Nanobody substitutions against a Verrucomicrobiota cyclase

The target is a cyclase from a Verrucomicrobiota bacterium: MTHLAAALKQRQKGDQSIMYILIRHKVTDFAKWKSVYHEHLPARQKAGLKEVHLLRNTENPNEVILLFSVEDLDKAQAFAASDDLRQAMQRAGVSDKPDVYFLE

The starting nanobody, numbered sequentially along its chain: EVQLVESGGGLVQPGGSLRLSCAASGFNMWFGGLAWYRQAPGKGRELVAGITFIDRTNYADSVKGRFTISRDNAKNTLYLQMNSLRPEDTAVYYCAATPNFNSLEEESFQYWGQGTLVTVSS

Folding the sequences together gives this model.
């Protein structure tokens, strides 16, 4: 699994490439969503996802935009596809399909 | 535990239509890749249609314009609408899921359903 990936990572050690994920979604109630989001911090930390920005649309305060830095893509993918996150999104009242962008 | 359960297969005449469903549990379709594969008797398993969590779709050439993959993430359910069915579409159809954000290669799919049989015969 990892010999080529390790070699590429070593070759790029001086390269400051950082991977980010930008997410936009609507929620039914921001205060409810934020409470669940705060409670879920340990799971995001274990997945190597660090909050860079948490933003709200001034014209629609229930539209949330999140920018995360990604320390480990495999862990982030496993977390994103997990039942834990699915249940947290339901509890938090995520109410539309998230838009997601992978950035460098 | 992730489980994928297919339904909607059956016997249909050429030119007919079927809609397959795949109910997922233990998997988050909001951020997972999903696909339908099929296997005809004596043949290898082949991709029919795939969808990434950002709704980028990919279809086998043999089904383009006839089949449509879609999903309902709130119901955690994947669909395959199959129109203008042909005898060569006869196969067991499998639902598959991957946590990989962008790959629909067969090797990336970690979770597979038991399959549902589609028979297209006059």
């Amino acid at each position: 699994m990892t010999h080529l990936a390790a070699a590429l990572k070593q070759r790029q050690k001086g390269d400051q490439s950082i991977m980010y994920i930008l997410i936009r979604h609507k929620v039914t109630d921001f205060a409810k969503w934020k409470s669940v989001y705060h409670e879920h911090l340990p799971a995001r930390q274990k997945a190597g996802l660090k909050e860079v920005h948490l933003l709200r649309n001034t014209e629609n305060p229930n539209e949330v935009i999140l920018l995360f830095s990604v320390e480990d893509l495999d862990k982030a993918q496993a977390f994103a596809a997990s039942d834990d996150l699915r249940q947290a999104m339901q509890r938090a009242g995520v109410s539309d399909k998230p838009d997601v962008y992978f950035l460098e | 535990e992730v489980q994928l359960v297919e339904s909607g297969g059956g016997l249909v005449q050429p030119g007919g239509s079927l809609r397959l469903s795949c109910a997922a549990s233990g998997f988050n379709m909001w951020f997972g890749g999903l696909a339908w594969y099929r296997q005809a008797p004596g043949k290898g398993r082949e991709l029919v249609a795939g969808i990434t969590f950002i709704d980028r779709t990919n279809y086998a050439d043999s089904v383009k314009g006839r089949f449509t993959i879609s999903r309902d993430n709130a119901k955690n359910t994947l669909y395959l609408q199959m129109n203008s069915l042909r005898p060569e579409d006869t196969a067991v159809y499998y639902c598959a899921a991957t946590p990989n954000f962008n790959s629909l290669e067969e090797e990336s799919f970690q979770y597979w359903g038991q399959g549902t049989l589609v028979t297209v015969s006059s």

Every structure and binding outcome described here is computed rather than measured.

The first candidate changes F to W at position 101, in the binder's CDR3, and ranks better. The phenylalanine lies against target I21, L73, Q77, A80 and F102, with a backbone hydrogen bond to Q77. Tryptophan keeps all of this and also reaches target A76, so its larger ring probably fills this mostly hydrophobic site more completely. W101 is carried forward.

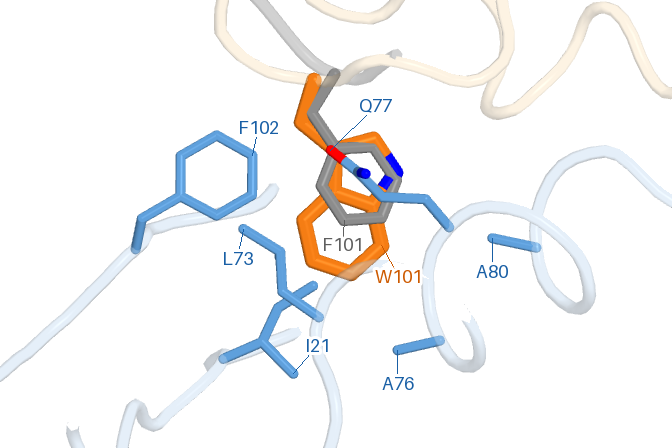
F to W at position 101, with the old side chain gray, the new one orange, and target I21, L73, A76, Q77, A80 and F102 blue. In every panel, a dashed line is a polar contact in that particular model; the text follows the consensus of the predictions, so the two can differ.

Combining N to Y at position 100 with W to Y at position 101 gives a poorer predicted binder than the best design so far. Binder N100 only grazes target Q77, and its replacement merely brushes L8, D74 and Q77. Binder Y101 keeps the backbone hydrogen bond but packs against target F102 alone, suggesting that a smaller, more polar ring suits the site less well.

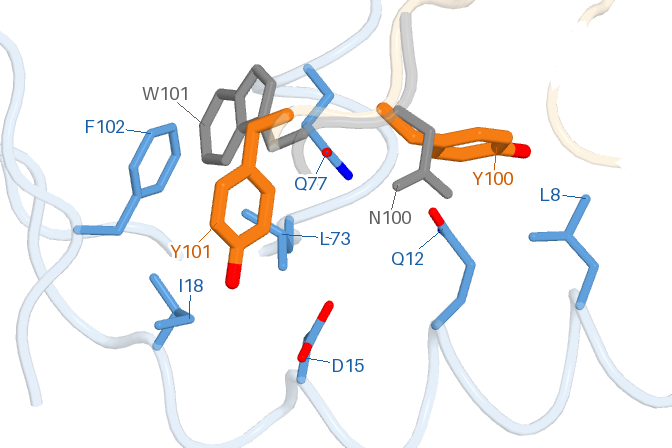
N to Y at position 100 and W to Y at position 101 near target L8, L73, Q77 and F102, with the old binder overlaid on the new pose.

In CDR1, G to N at position 26 with F to I at position 27 ranks far worse. Binder F27 rests on target A81, whereas isoleucine only skims A81, D83 and R86. Binder N26, like the glycine, hardly engages target D83. Losing the aromatic packing is a plausible cause, though the asparagine may contribute.

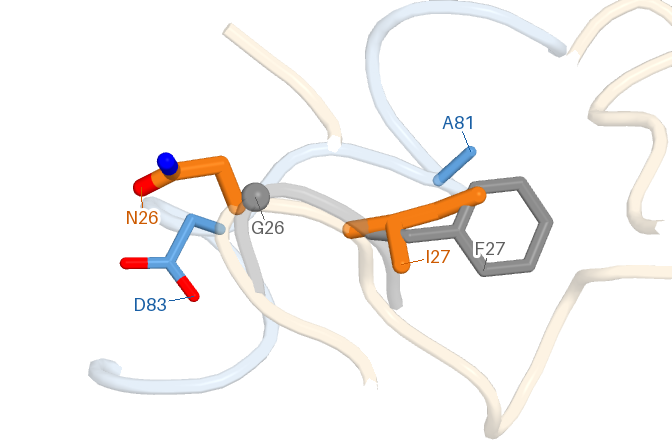
G to N at position 26 and F to I at position 27 beside target A81 and D83, with the old binder overlaid on the new pose.

For N to V at position 28 plus N to Y at position 100, the predicted effect is strongly negative. Binder N28, in CDR1, hydrogen bonds to the backbone of target A80, pairs backbone to backbone with A81, and lies against A81 and R86. Valine's side chain cannot hydrogen bond, which may matter more than altering the light contact at position 100. The variant has no reliable pose, so its contacts are unknown.

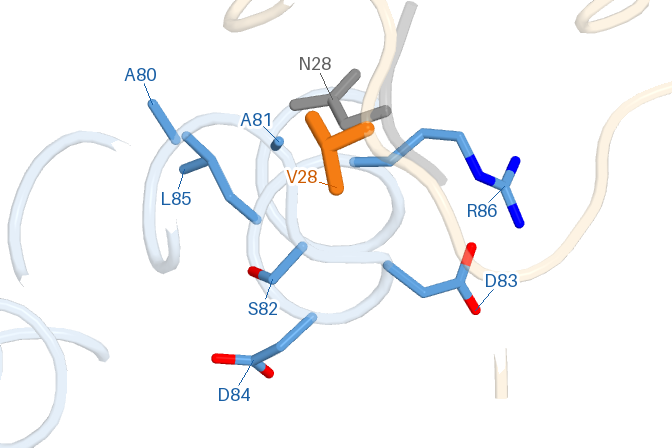
N to V at position 28, superimposed on the earlier pose near target A80, A81 and R86.

The candidate with N to W at position 28 and P to Y at position 99 is a much poorer predicted binder. It cannot be placed on the target with confidence. Bulky rings replace both the small polar N28 and the CDR3 proline that sits against target Q77, so crowding or an altered loop shape could be responsible.

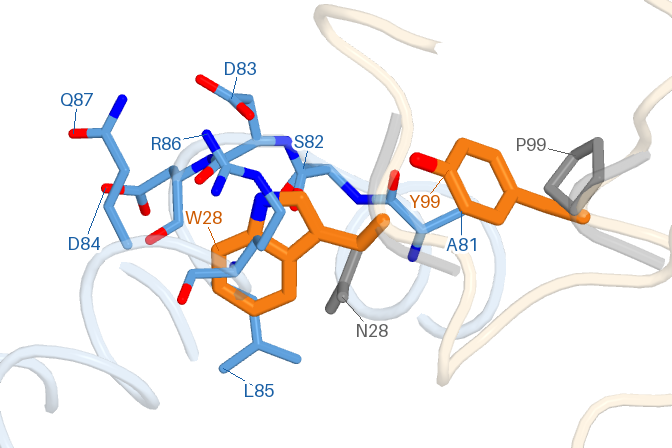
N to W at position 28 and P to Y at position 99, superimposed on the earlier pose near target A81 through Q87.

Changing G to A at position 26 and N to K at position 100 has a positive predicted effect. The glycine only brushes target A81 and D83, while alanine, with its added methyl group, settles against D83. Lysine trades a faint contact with target Q77 for a salt bridge to the negatively charged D74. Either could account for the gain, and both join the best design so far.

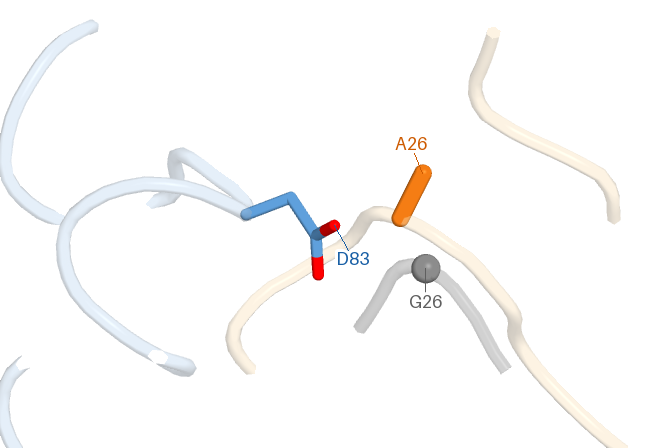
G to A at position 26 beside target D83.

With F to V at position 53 and F to M at position 109, the design ranks better. In CDR2, valine covers target V100 and F102 as phenylalanine does, and neighboring binder I54 gains contact with V100. The smaller side chain may let the loop sit closer to this target strand. Position 109, in CDR3, has no steady target contact either way, but an indirect contribution is possible. Both substitutions are kept.

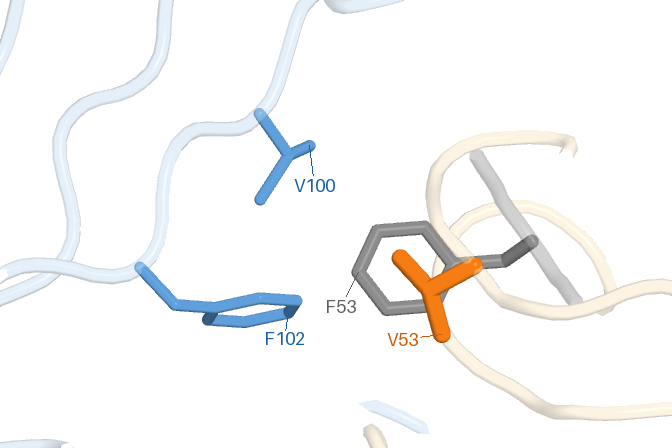
F to V at position 53 beside target V100 and F102.

Pairing P to L at position 99 with W to N at position 101 ranks far worse. No dependable pose emerges. In the best design so far, W101 also reaches target I18, and a small polar asparagine is unlikely to replace such broad hydrophobic packing. Removing the proline next to target Q77 may loosen CDR3 as well.

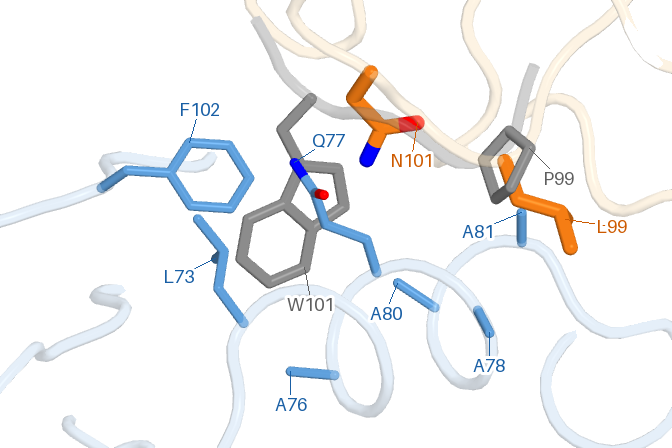
P to L at position 99 and W to N at position 101, with target L73, Q77, A80 and F102.

The predicted effect of A to G at position 26 with M to I at position 29 is negative. Glycine gives up the packing against target D83 and returns to glancing contacts with A81 and D83. That fits a useful role for the alanine methyl, although binder position 29, which has no lasting target contact in either form, could affect the shape of CDR1.

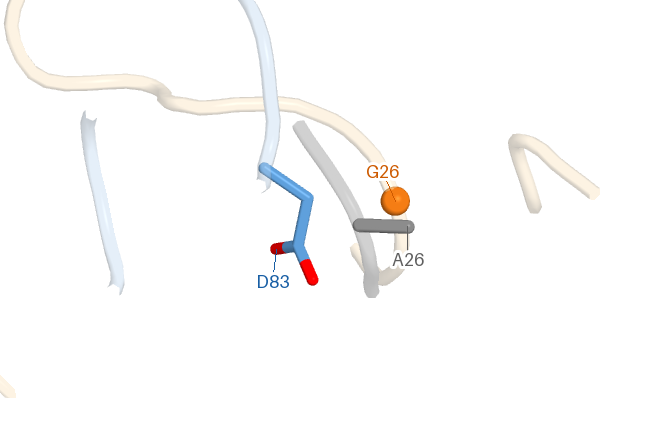
A to G at position 26 beside target D83.

On its own, I to Y at position 54 makes a poorer predicted binder. Isoleucine lies across target V100 and F102, while tyrosine retains only F102, and binder W101 loses its contact with target I18. A branched aliphatic side chain appears to fit this strand surface better than a long aromatic one.

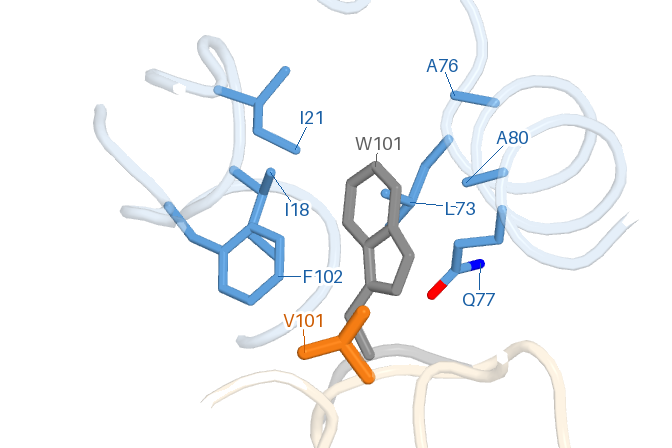
W to V at position 101, superimposed on the earlier pose near target I18, I21, L73 and F102.

Correction on order: the tyrosine substitution just described is the eleventh candidate. The tenth, N to E at position 28 with W to V at position 101, ranks far worse than the same best design so far. Its placement is uncertain. Glutamate cannot normally donate a side-chain hydrogen bond to the backbone of target A80, and valine is probably too short to fill the tryptophan's site.

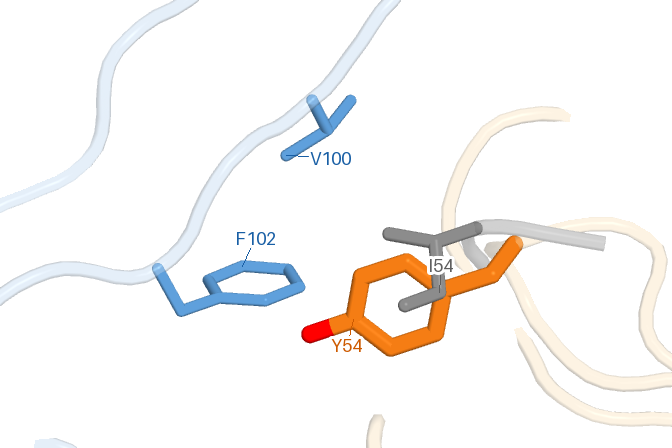
I to Y at position 54 beside target V100 and F102.

Substituting V to Y at position 53 and W to Q at position 101 has a strongly negative predicted effect. Tyrosine still meets target V100 and F102, but binder I54 loses both, and binder F31 loses target I23. Glutamine packs only against target Q77 and F102, without the backbone hydrogen bond. The tyrosine may displace its neighbor while glutamine leaves the hydrophobic site underfilled.

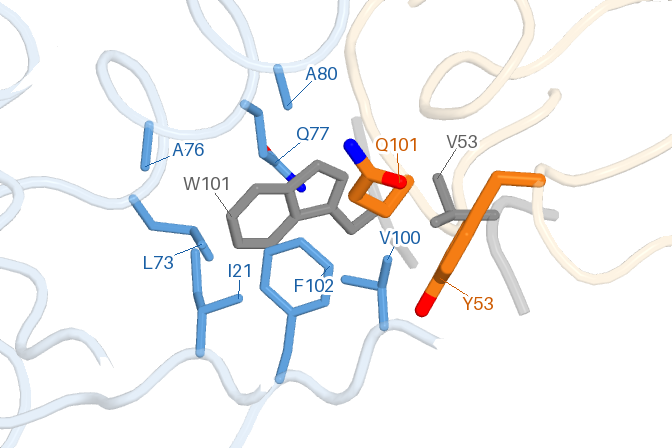
V to Y at position 53 and W to Q at position 101, with target I21, L73, Q77, V100 and F102.

A candidate carrying A to N at position 26 and N to L at position 28 ranks far worse. The prediction settles on no trustworthy pose. Leucine is close to asparagine in size but lacks its amide, which points to the hydrogen bond with target A80, although replacing the alanine beside target D83 could also hurt.

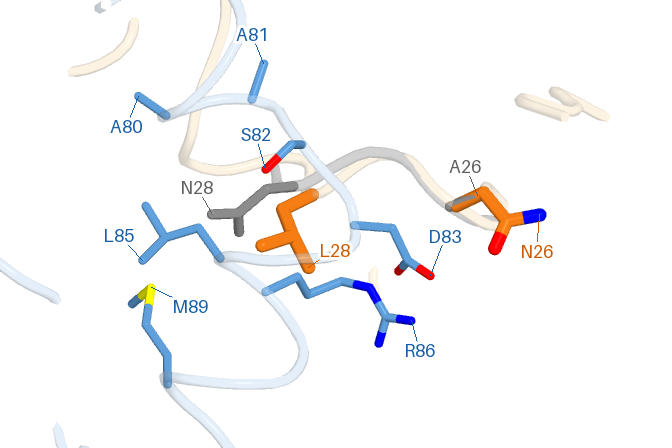
A to N at position 26 and N to L at position 28, superimposed on the earlier pose near target A80, A81, D83 and R86.

Together, A to L at position 26 and F to I at position 31 yield a much poorer predicted binder. In the best design so far, F31 of CDR1 nestles among target I23, A80, L85, M89, P98 and V100. Isoleucine may fail to fill that nonpolar pocket, and leucine may be too large beside target D83. Without a reliable pose, neither idea can be checked.

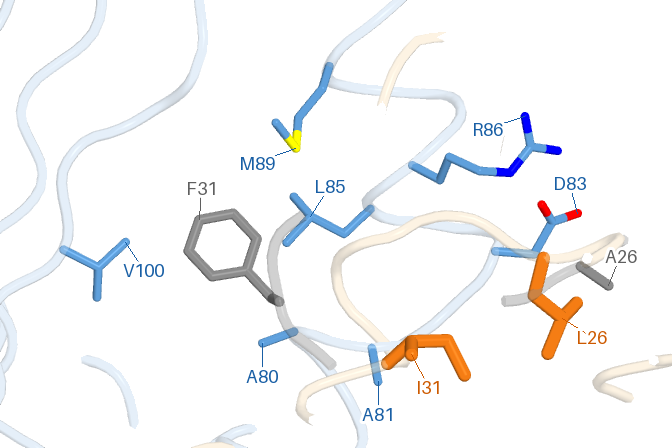
A to L at position 26 and F to I at position 31, superimposed on the earlier pose near target D83, L85, M89 and V100.

With I to M at position 54 and P to Y at position 99, the candidate ranks far worse. Methionine contacts target Y101 and F102 instead of V100 and F102, and tyrosine lies on target A81 rather than Q77. Binder A26 and F27 lose their packing and N28 its hydrogen bond to target A80, suggesting that the tyrosine intrudes on the space CDR1 uses. A new salt bridge from binder E105 to target R11 does not compensate.

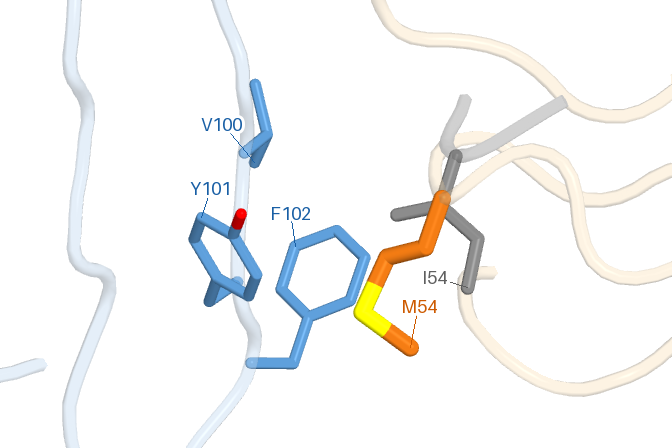
I to M at position 54 beside target V100, Y101 and F102.

For A to Y at position 26 with F to H at position 31, the predicted effect is strongly negative. The modelled complex is too uncertain to read contacts from. Histidine is smaller and more polar than phenylalanine, probably a poor match for target L85 and M89, while tyrosine adds considerable bulk beside target D83.

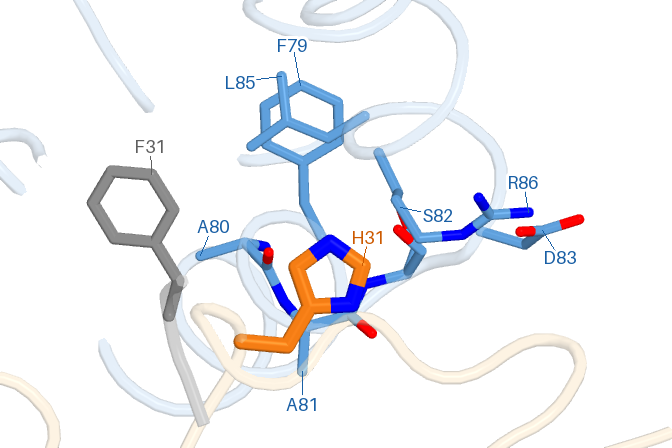
F to H at position 31, superimposed on the earlier pose near target F79, A80, L85 and R86.

Introducing N to P at position 28 and F to Y at position 31 gives a much poorer predicted binder. Again there is no credible pose. Proline has neither the side-chain amide nor a backbone NH, so it likely disrupts hydrogen bonding to target A80 and A81, and tyrosine would bring a hydroxyl into a nonpolar pocket.

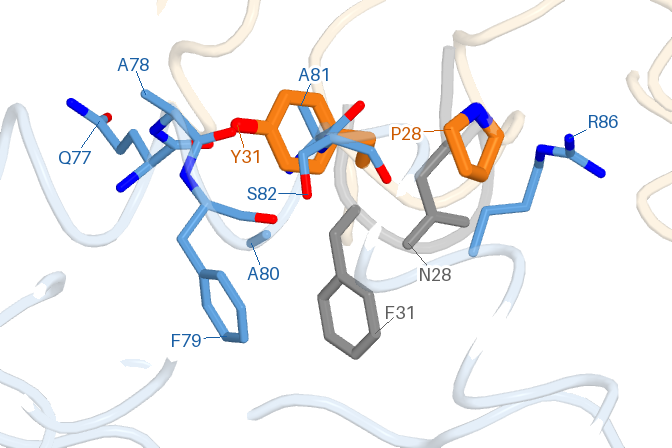
N to P at position 28 and F to Y at position 31, superimposed on the earlier pose near target Q77, A80, A81 and R86.

The best design overall differs from the start at A26, V53, K100, W101 and M109. It ranks far better than the starting nanobody, and its predicted interface is confident.

Its sequence: EVQLVESGGGLVQPGGSLRLSCAASAFNMWFGGLAWYRQAPGKGRELVAGITVIDRTNYADSVKGRFTISRDNAKNTLYLQMNSLRPEDTAVYYCAATPKWNSLEEESMQYWGQGTLVTVSS

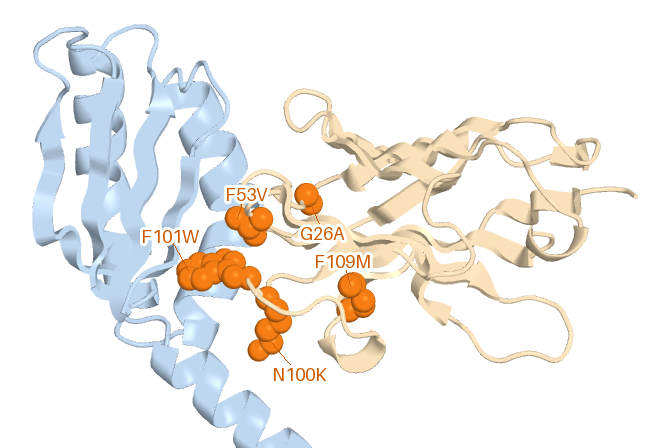
The whole final complex, with the target pale blue, the binder pale orange and side chains that differ from the start as orange spheres.

The predictions favor a tryptophan at binder position 101, filling the site formed by target I18, I21, L73, A76, Q77, A80 and F102. In CDR1 they favor N28 for hydrogen bonding to the target backbone and F31 for the pocket around target L85 and M89. Every candidate that replaces either ranks far worse, though always alongside another substitution. Nearby, binder A26 and F27 rest on target D83 and A81, and binder W30 covers target M89, K97 and P98.

Against target V100 and F102, the predictions favor compact aliphatic residues such as binder V53 and I54. Complementary charges complete the modelled interface, with binder K100 meeting target D74 and binder D55 meeting target K97. The predictions argue against smaller or polar residues at binder position 101 and tyrosine at 54, and, on the evidence of paired substitutions only, against bulk at 26 or replacing the proline at 99.